The target is the DNA double-strand break repair Rad50 ATPase from Listeria, possibly a single domain of it.

Target sequence: MDSSNEKLKQQLQSLQKQQTDAELSLDMLKREQNERIWLEDFERICYEERESLELMREVWQGDQARNFGYYLEDLQADEKNKWRQTFQAEEEKRQEKINTYQKNIYQLESKQQDIQKELFQ

Starting binder sequence: MRRRRRRRRITKEYKEMFLLMMLIFYMRVKSGLERLIEELEDDDDDDDEIEEIKPVLEIIDSKISRLVTALYIIAAEDI

The predicted pose of the binder on its target:
């Protein structure tokens, strides 16, 4: 009987450690500001690409250059769309990890409550 | 120090991704210019236009080379 309580106390200590580790991981995921970092780097890329297009217009002009400029505008729009898709996929992965940690923490809390009830019998 | 190390790692990964996106953009620009030159070579009247495009290709090649070098430097910083 005392051996059974010792096992329950050891199990409770293990669950408490697991919950503390999960809460730390969850806090780190929630503090991550991926959207702001992506937006700043994206704006830099758009600026660099625009500068390159303007430099090309200084060197090459005429009807062919104008038509190629329309092609480049389409390429830039396509790149922006691919960037948005990549960013959305990464945020979905981050949110899935957050949801998983939240579910695990809830389950850990429930298990600890069950063990505490057994100890106070 | 723990904050600097974590922030630096995240910034590095995103910077590598955006440098790769820029590299892909300029490689697509280069491919477009090369296809245009091939079309103009099929029409013998356009040799002057081809000569105007070559300096643009040099600019694009320079940007590509610098982006490849930047990607190598960033990859090496973990060593």
């Amino acid at each position: 009987m005392d051996s059974s309580n010792e096992k329950l106390k050891q199990q409770l200590q293990s669950l408490q450690k697991q919950q503390t580790d999960a809460e730390l991981s969850l806090d780190m995921l929630k503090r991550e500001q991926n959207e702001r970092i992506w937006l700043e780097d994206f704006e830099r890329i758009c600026y660099e690409e625009r500068e390159s297009l303007e430099l090309m217009r200084e060197v090459w002009q005429g009807d062919q250059a104008r038509n190629f400029g329309y092609y480049l505008e389409d390429l830039q729009a396509d790149e922006k769309n691919k960037w948005r898709q990549t960013f959305q996929a990464e945020e979905e992965k981050r949110q899935e990890k957050i949801n998983t940690y939240q579910k695990n923490i809830y389950q850990l809390e429930s298990k600890q409550q069950d063990i505490q009830k057994e100890l106070f019998q | 120090m723990r904050r600097r190390r974590r922030r630096r790692r995240i910034t590095k990964e995103y910077k590598e991704m955006f440098l790769l996106m820029m590299l892909i953009f300029y490689m697509r620009v280069k491919s477009g210019l090369e296809r245009l030159i091939e079309e103009l070579e099929d029409d013998d009247d356009d040799d002057d236009e081809i000569e105007e495009i070559k300096p643009v290709l040099e600019i694009i090649d320079s940007k590509i080379s610098r982006l490849v070098t930047a990607l190598y430097i960033i990859a090496a910083e973990d060593i």

All structures and changes in binding described here come from computation, and none has been checked by measurement.

The first variant makes the substitution M22Q in the first helix of the binder, where methionine packs against target I45. Predicted binding is greatly improved over the starting design, and this variant becomes the reference. Q22 still packs against I45, and binder K63 gains contact with target S52. So small a change in contacts does not explain the size of the effect, though a polar amide may suit the nearby target glutamates better than methionine does.

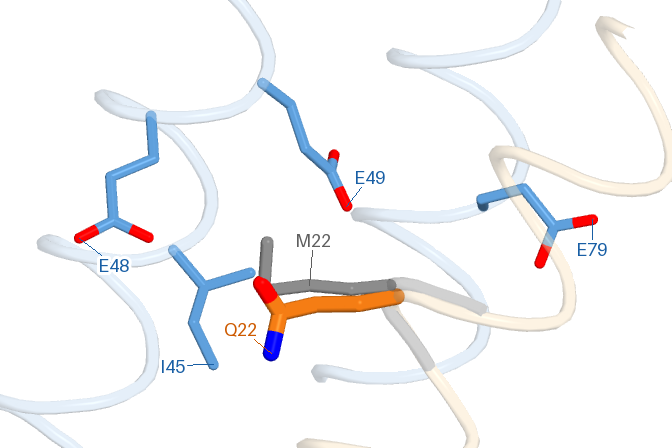
Binder substitution M22Q, with the old side chain in gray, the new one in orange, and target I45, E48, E49 and E79 in blue. Throughout, dashed lines are the polar contacts of just the one model drawn; the text follows the consensus of the predictions, so the two can differ.

K63Q changes a lysine in the binder's second helix that packs against target S52 and hydrogen bonds to it. The modelled interaction gets weaker, so K63 stays. Glutamine only grazes S52, and far along the interface binder I10 loses its packing on target E32. These losses may contribute, but they do not show that the S52 hydrogen bond is itself required.

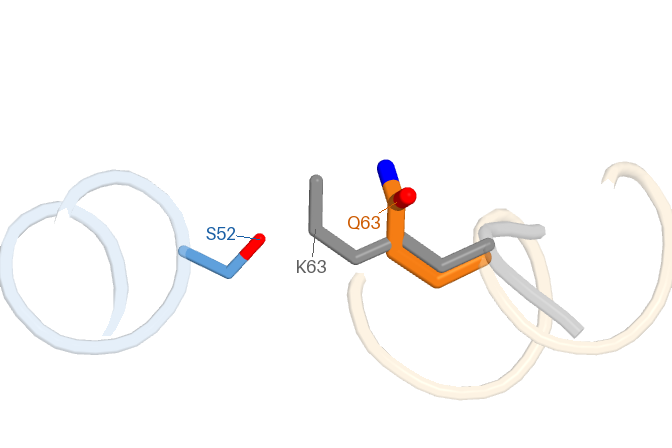
K63Q beside target S52.

L20Y+F25T alters two positions in the first helix. Binder L20 has only marginal contact with target W83, whereas F25 packs against target E49, L75 and Q76. The calculation disfavors the pair, and it is dropped. Y20 finds no stable partner, while T25 keeps L75 and hydrogen bonds to target E79. The binder shifts, with Q22 and Y26 exchanging their contacts to target I45 and S52 for hydrogen bonds to target E49 and Q76. The new polar contacts probably fail to repay the lost aromatic packing, although the two substitutions are not separated.

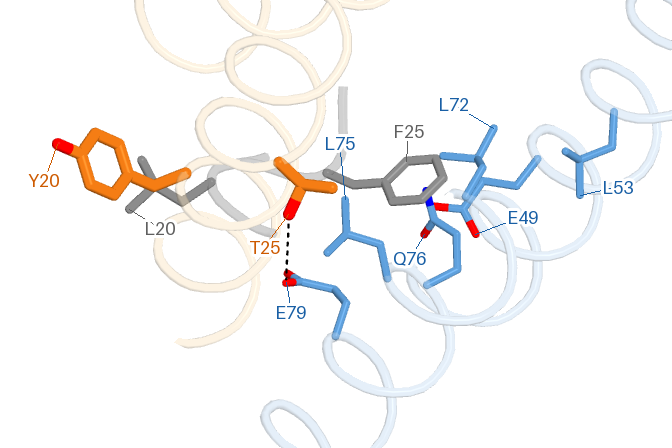
L20Y+F25T with target E49, L53, L72, L75, Q76 and E79.

In M17H+F18W, the residues replaced are binder M17, which lies against target W83 and F87, and binder F18, which contacts target W38, D41, F42, I45 and F87. This variant is predicted to impair binding severely and is discarded. No reliable bound arrangement emerges. Tryptophan may be too large for the enclosed site at 18, or histidine may fit poorly against the target's aromatic rings.

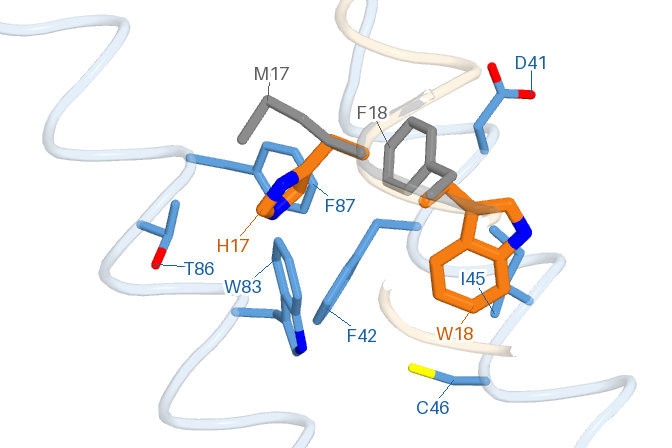
M17H+F18W laid onto the reference pose, with target D41, F42, I45, C46, W83, T86 and F87.

R7L+K63V replaces binder R7, which just brushes target E32 and I37, together with K63, the partner of target S52. Predicted binding is unchanged, and the reference stands. L7 sits loosely by target L29 and E32, and V63 by target E49 and S52. The pose moves, taking binder Y14 from target F87 to T86 and E90 and bringing binder K15 onto target W38. The S52 hydrogen bond therefore seems dispensable, at least when other contacts can rearrange.

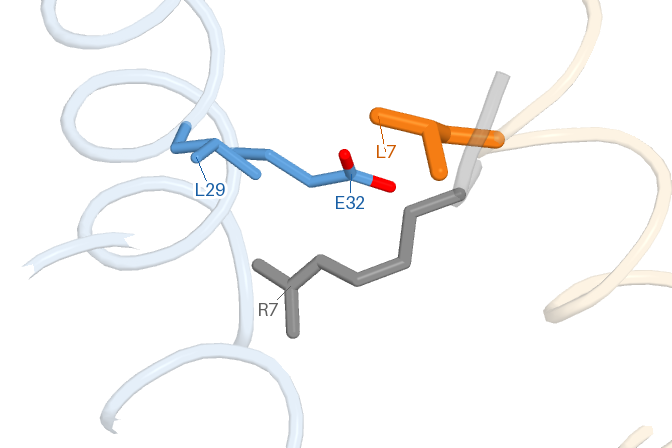
R7L near target L29 and E32, with the old binder laid onto the new pose.

R6Y+I24V involves two peripheral binder residues, R6 lightly touching target M28 and E32, and I24 lightly touching target E79 and W83. The modelled interaction is about as strong as before, and neither substitution is kept. Y6 now packs on M28 and E32, V24 remains at the fringe of E79, and binder F25 adds target L53. Extra packing at the end of the helix apparently counts for little, unless the smaller valine offsets it.

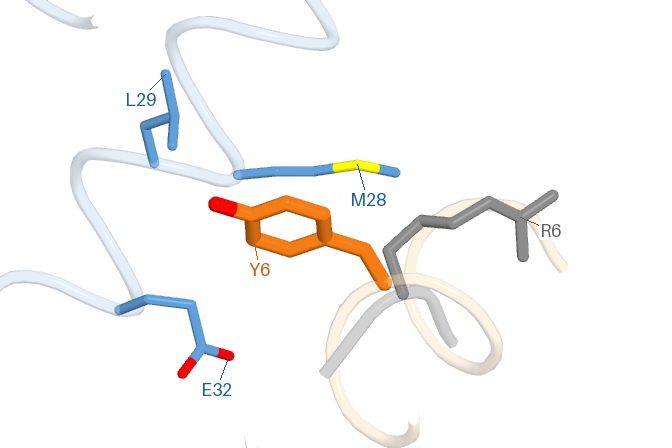
R6Y with target M28, L29 and E32.

M21T shortens a binder side chain that reaches target F42, I45 and W83. The substitution is computed to be highly unfavorable and is not adopted. The binder no longer settles into a dependable pose. With the neighboring side chains as they are in this reference, a short, partly polar threonine plausibly leaves a gap in the hydrophobic center of the interface.

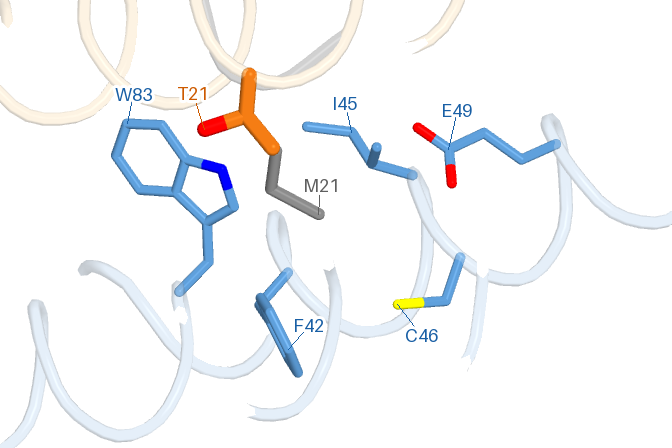
M21T laid onto the reference pose, with target F42, I45, C46, E49 and W83.

The next variant is R28N+L33M. Binder R28 packs on target L75 and E79 and forms a salt bridge with E79, though it also lies near the positive charge of target K82. Binder L33 rests against target W60 and F68. Predicted binding is reduced, so both original residues remain. N28 retains L75 but offers E79 only a hydrogen bond. M33 adds target M56, while binder V56 loses target W60 and binder K63 loses target S52. Either the missing salt bridge or the disturbed packing of the second helix could be responsible.

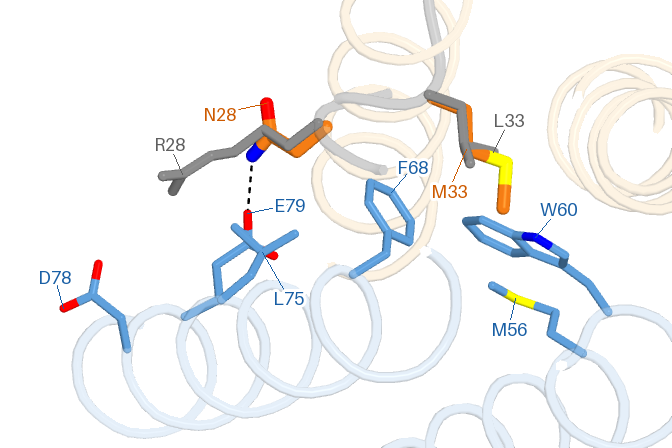
R28N+L33M with target M56, W60, F68, L75, D78 and E79.

F25Y+L33A adds a hydroxyl to the binder ring that contacts target E49, L75 and Q76, and trims the leucine lying on target W60 and F68. The modelled interaction gets much weaker, and the variant is set aside. It has no trustworthy pose from which to read contacts. Alanine probably cannot cover the two target rings, and the tyrosine hydroxyl may be awkward to bury, but their shares are unknown.

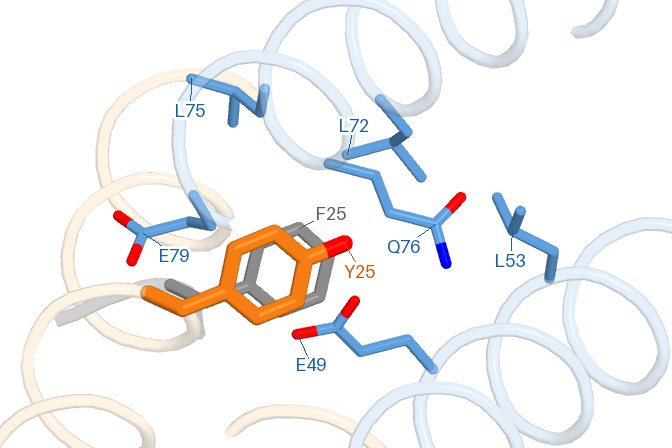
F25Y with target E49, L53, L72, L75, Q76 and E79.

R28Y+L33Q returns to the binder's salt bridge with target E79 and its leucine against target W60 and F68. The calculation strongly disfavors it, and the reference is retained. Again the complex is not placed with confidence. Among the variants at 33, the one with hydrophobic methionine holds a pose and those with alanine or glutamine do not. This suggests a need for a sizeable nonpolar side chain, although each comes with a second substitution.

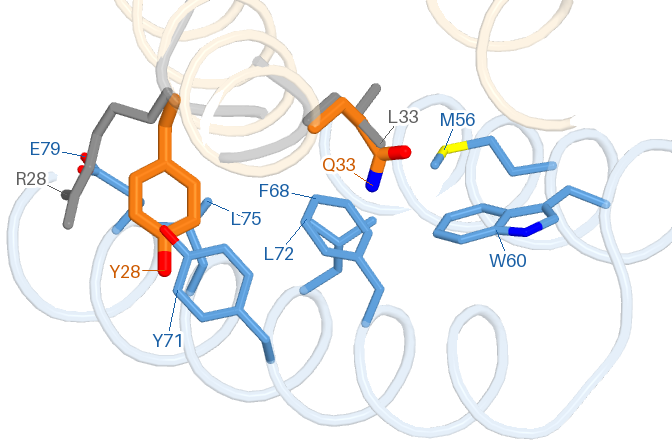
R28Y+L33Q laid onto the reference pose, with target M56, W60, F68, Y71, L72, L75 and E79.

Y14W+Q22M enlarges binder Y14, which packs on target W38 and F87 and hydrogen bonds to target R94, and restores methionine at 22, next to target I45. The combination is predicted to impair binding and is not carried forward. W14 packs on F87, E90 and R94 but gives up W38 and the hydrogen bond, while M22 keeps I45. Since methionine at 22 has already compared poorly with glutamine, the reversion could account for the decline without any harm from tryptophan.

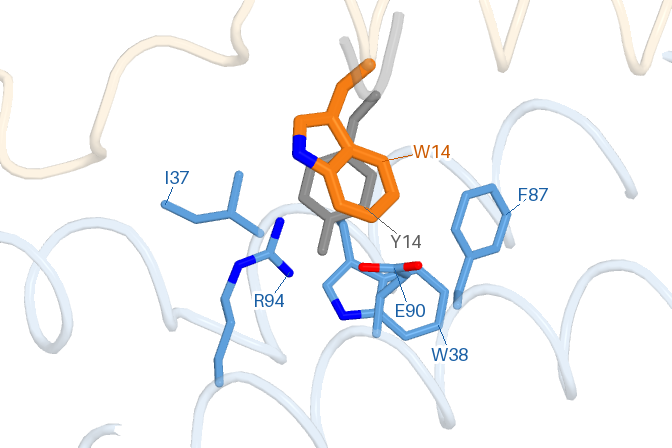
Y14W with target I37, W38, F87, E90 and R94.

R7N+M21L changes the binder arginine loosely associated with target E32 and I37, and the methionine that contacts target F42, I45 and W83. The calculation shows no clear preference, so the reference stays. N7 makes only a glancing contact with E32, L21 packs on W83 alone, and binder K63 leaves target S52. Leucine may preserve enough hydrophobic bulk against W83 to do what threonine could not in the same setting.

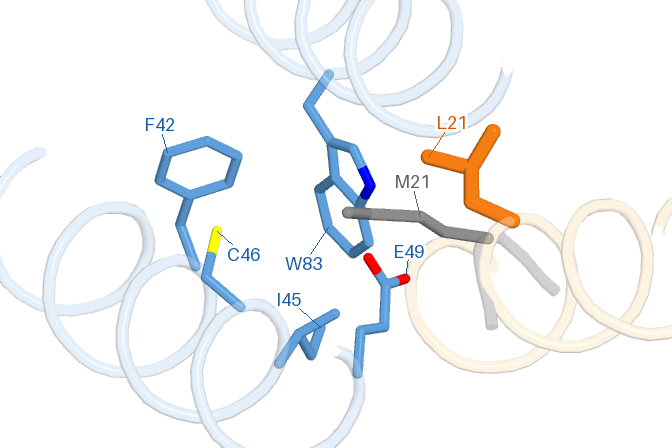
M21L with target F42, I45, C46, E49 and W83.

T11R+Y26F lengthens binder T11, which hardly reaches target I37, and removes the hydroxyl from binder Y26, which packs on and hydrogen bonds to target S52. Predicted binding is improved, and this becomes the new reference. R11 lies along I37 and forms a salt bridge with target D41, and F26 packs on target E49 and S52. Binder Q22 now hydrogen bonds to target E49 and the backbone of target I45, although a few contacts disappear, including that of binder V29 with target L72. The added charge pair and better placed glutamine are plausible reasons, but neither substitution is tested alone.

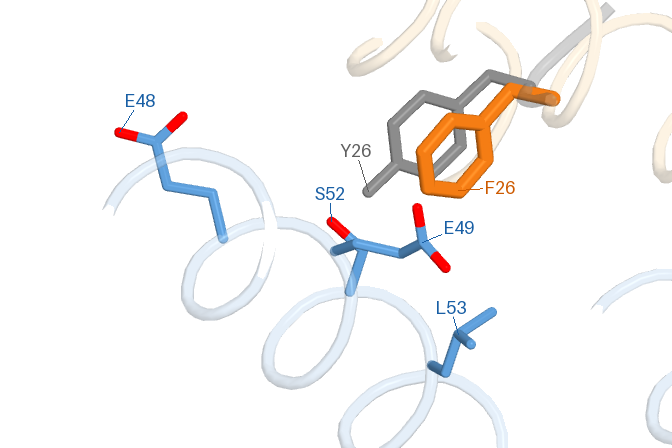
Y26F with target E48, E49, S52 and L53.

In R3Q+L19F, binder R3 starts out salt bridged to target E35 but pressed against the like charge of target R31, and binder L19 packs on target I45. Predicted binding is essentially unchanged, and the pair is not kept. Q3 hydrogen bonds to R31, F19 stays on I45, and binder K15 gains target D41. Removing a repulsion and an attraction together may cancel out, and the larger ring finds no additional partner.

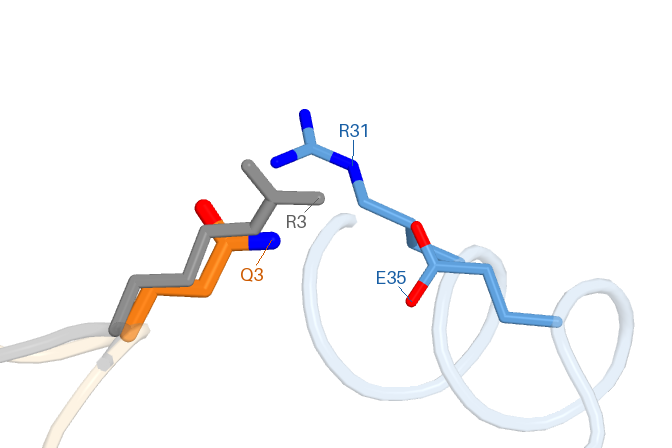
R3Q with target R31 and E35.

M17F puts a ring in place of a binder methionine that, in the current reference, packs on target T86. It is computed to be very unfavorable, and M17 is retained. F17 makes only slight contact with target W83. Despite some new packing elsewhere, the binder loses the R11 salt bridge to target D41, the I10 contact with target E32 and the M21 contact with target K82. A rigid ring here probably disturbs how the helix sits, which would also fit the result for the variant containing histidine at 17.

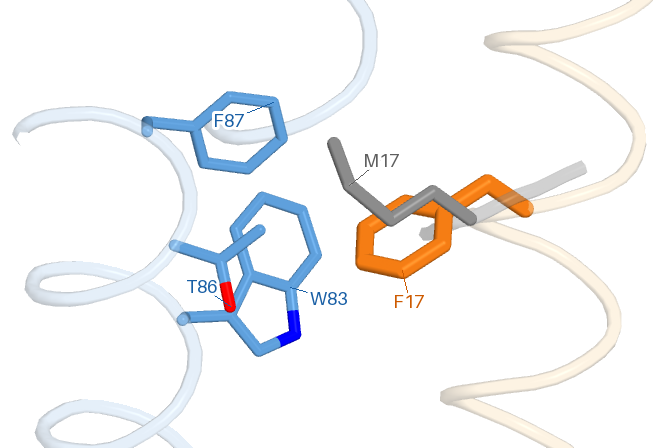
M17F with target W83, T86 and F87.

F18M+M21T changes two binder residues one helical turn apart. F18 is surrounded by target W38, D41, F42, I45, W83 and F87, and M21 now packs on target K82 and W83. The modelled interaction gets stronger, and both substitutions enter the reference. M18 keeps all those partners except W38 and adds a backbone hydrogen bond with W83, while T21 packs on target E79, K82 and W83. Binder Y14 regains target F87 but loses its hydrogen bond to target R94, and binder M17 gains target E90.

M21T alone was strongly disfavored in an earlier reference, so its effect appears to depend on context. A flexible methionine at 18 may let the helix settle in a way that accommodates threonine, though R11 and F26 have also arrived since that comparison.

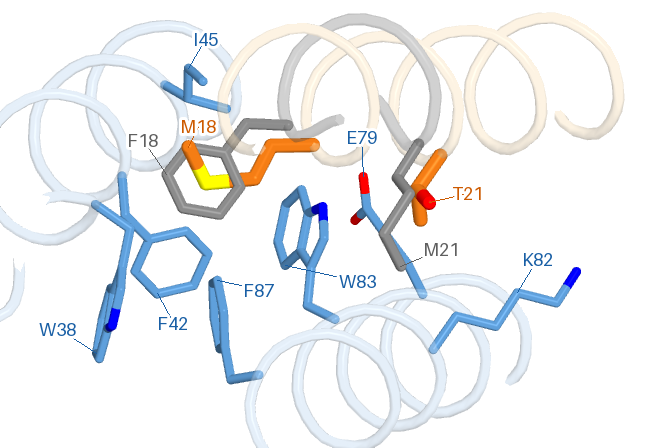
F18M+M21T with target W38, F42, I45, E79, K82, W83 and F87.

Q22K+E49Q replaces binder Q22, which hydrogen bonds to target E49 and the backbone of target I45, and the binder's own E49, which packs on target Q64 from the second helix. Predicted binding is reduced, and the variant is dropped. K22 forms salt bridges with target E49 and E79, and binder Q49 hydrogen bonds to Q64. However, binder M18 loses target F87 and its hydrogen bond with target W83, and binder T21 also loses W83. The new charge pairs seem to come at the expense of more valuable central contacts.

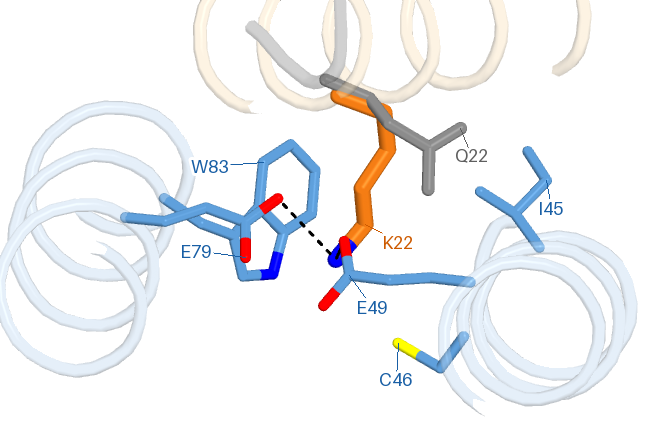
Q22K with target I45, C46, E49, E79 and W83.

R3D reverses the charge of a binder residue lying close to target R31. Predicted binding is unchanged, so R3 remains. D3 turns the repulsion into a salt bridge with R31, but a charge pair at the tip of the helix, probably well exposed to water, appears to be worth little.

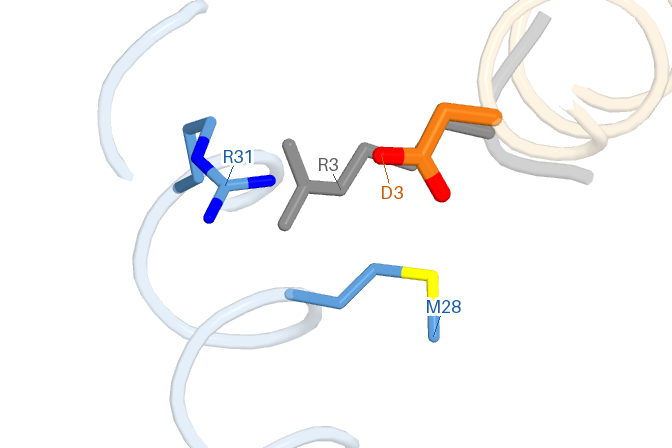
R3D with target M28 and R31.

The best design overall carries T11R+F18M+M21T+Q22 in place of the starting residues, together with Y26F, the glutamine coming from M22Q. Its predicted binding is much stronger than that of the starting design, and its interface is modelled with confidence.

Final binder sequence: MRRRRRRRRIRKEYKEMMLLTQLIFFMRVKSGLERLIEELEDDDDDDDEIEEIKPVLEIIDSKISRLVTALYIIAAEDI

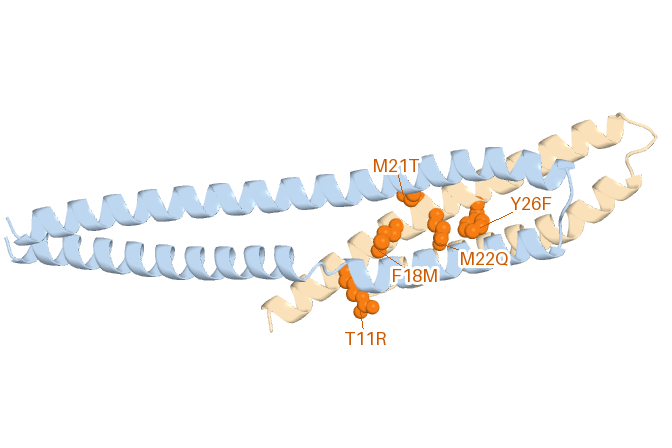
The whole final complex, with the target in pale blue, the binder in pale orange and the side chains that differ from the start as orange spheres.

For this target, the predictions favor a long binder helix with closely fitted side chains at its center. Binder M18 and T21 work as a pair against the target patch formed by F42, I45, W83 and F87, flanked by Y14 and a flexible M17. Further along, the favored design has phenylalanine at 25 against target L53, L72 and L75, and leucine at 33 against target W60 and F68. The binder's second helix adds nonpolar contacts from I53, V56, I59 and I60 around target M56 and W60, though these positions are not varied.

Among the polar positions, glutamine at 22, hydrogen bonded to target E49 and the I45 backbone, has the clearest support. Arginine at 11 facing target D41 is favored together with phenylalanine at 26, and arginine at 28 is worth keeping near target D78 and E79. The predictions argue against a ring at 17, methionine at 22, and threonine at 21 without the accompanying changes. Less certainly, since these come only in pairs, they disfavor tryptophan at 18, hydroxyl-bearing residues at 25 and small or polar residues at 33. Substitutions at 3, 6 and 7 make little computed difference, and new salt bridges are not favored when the central packing is lost with them.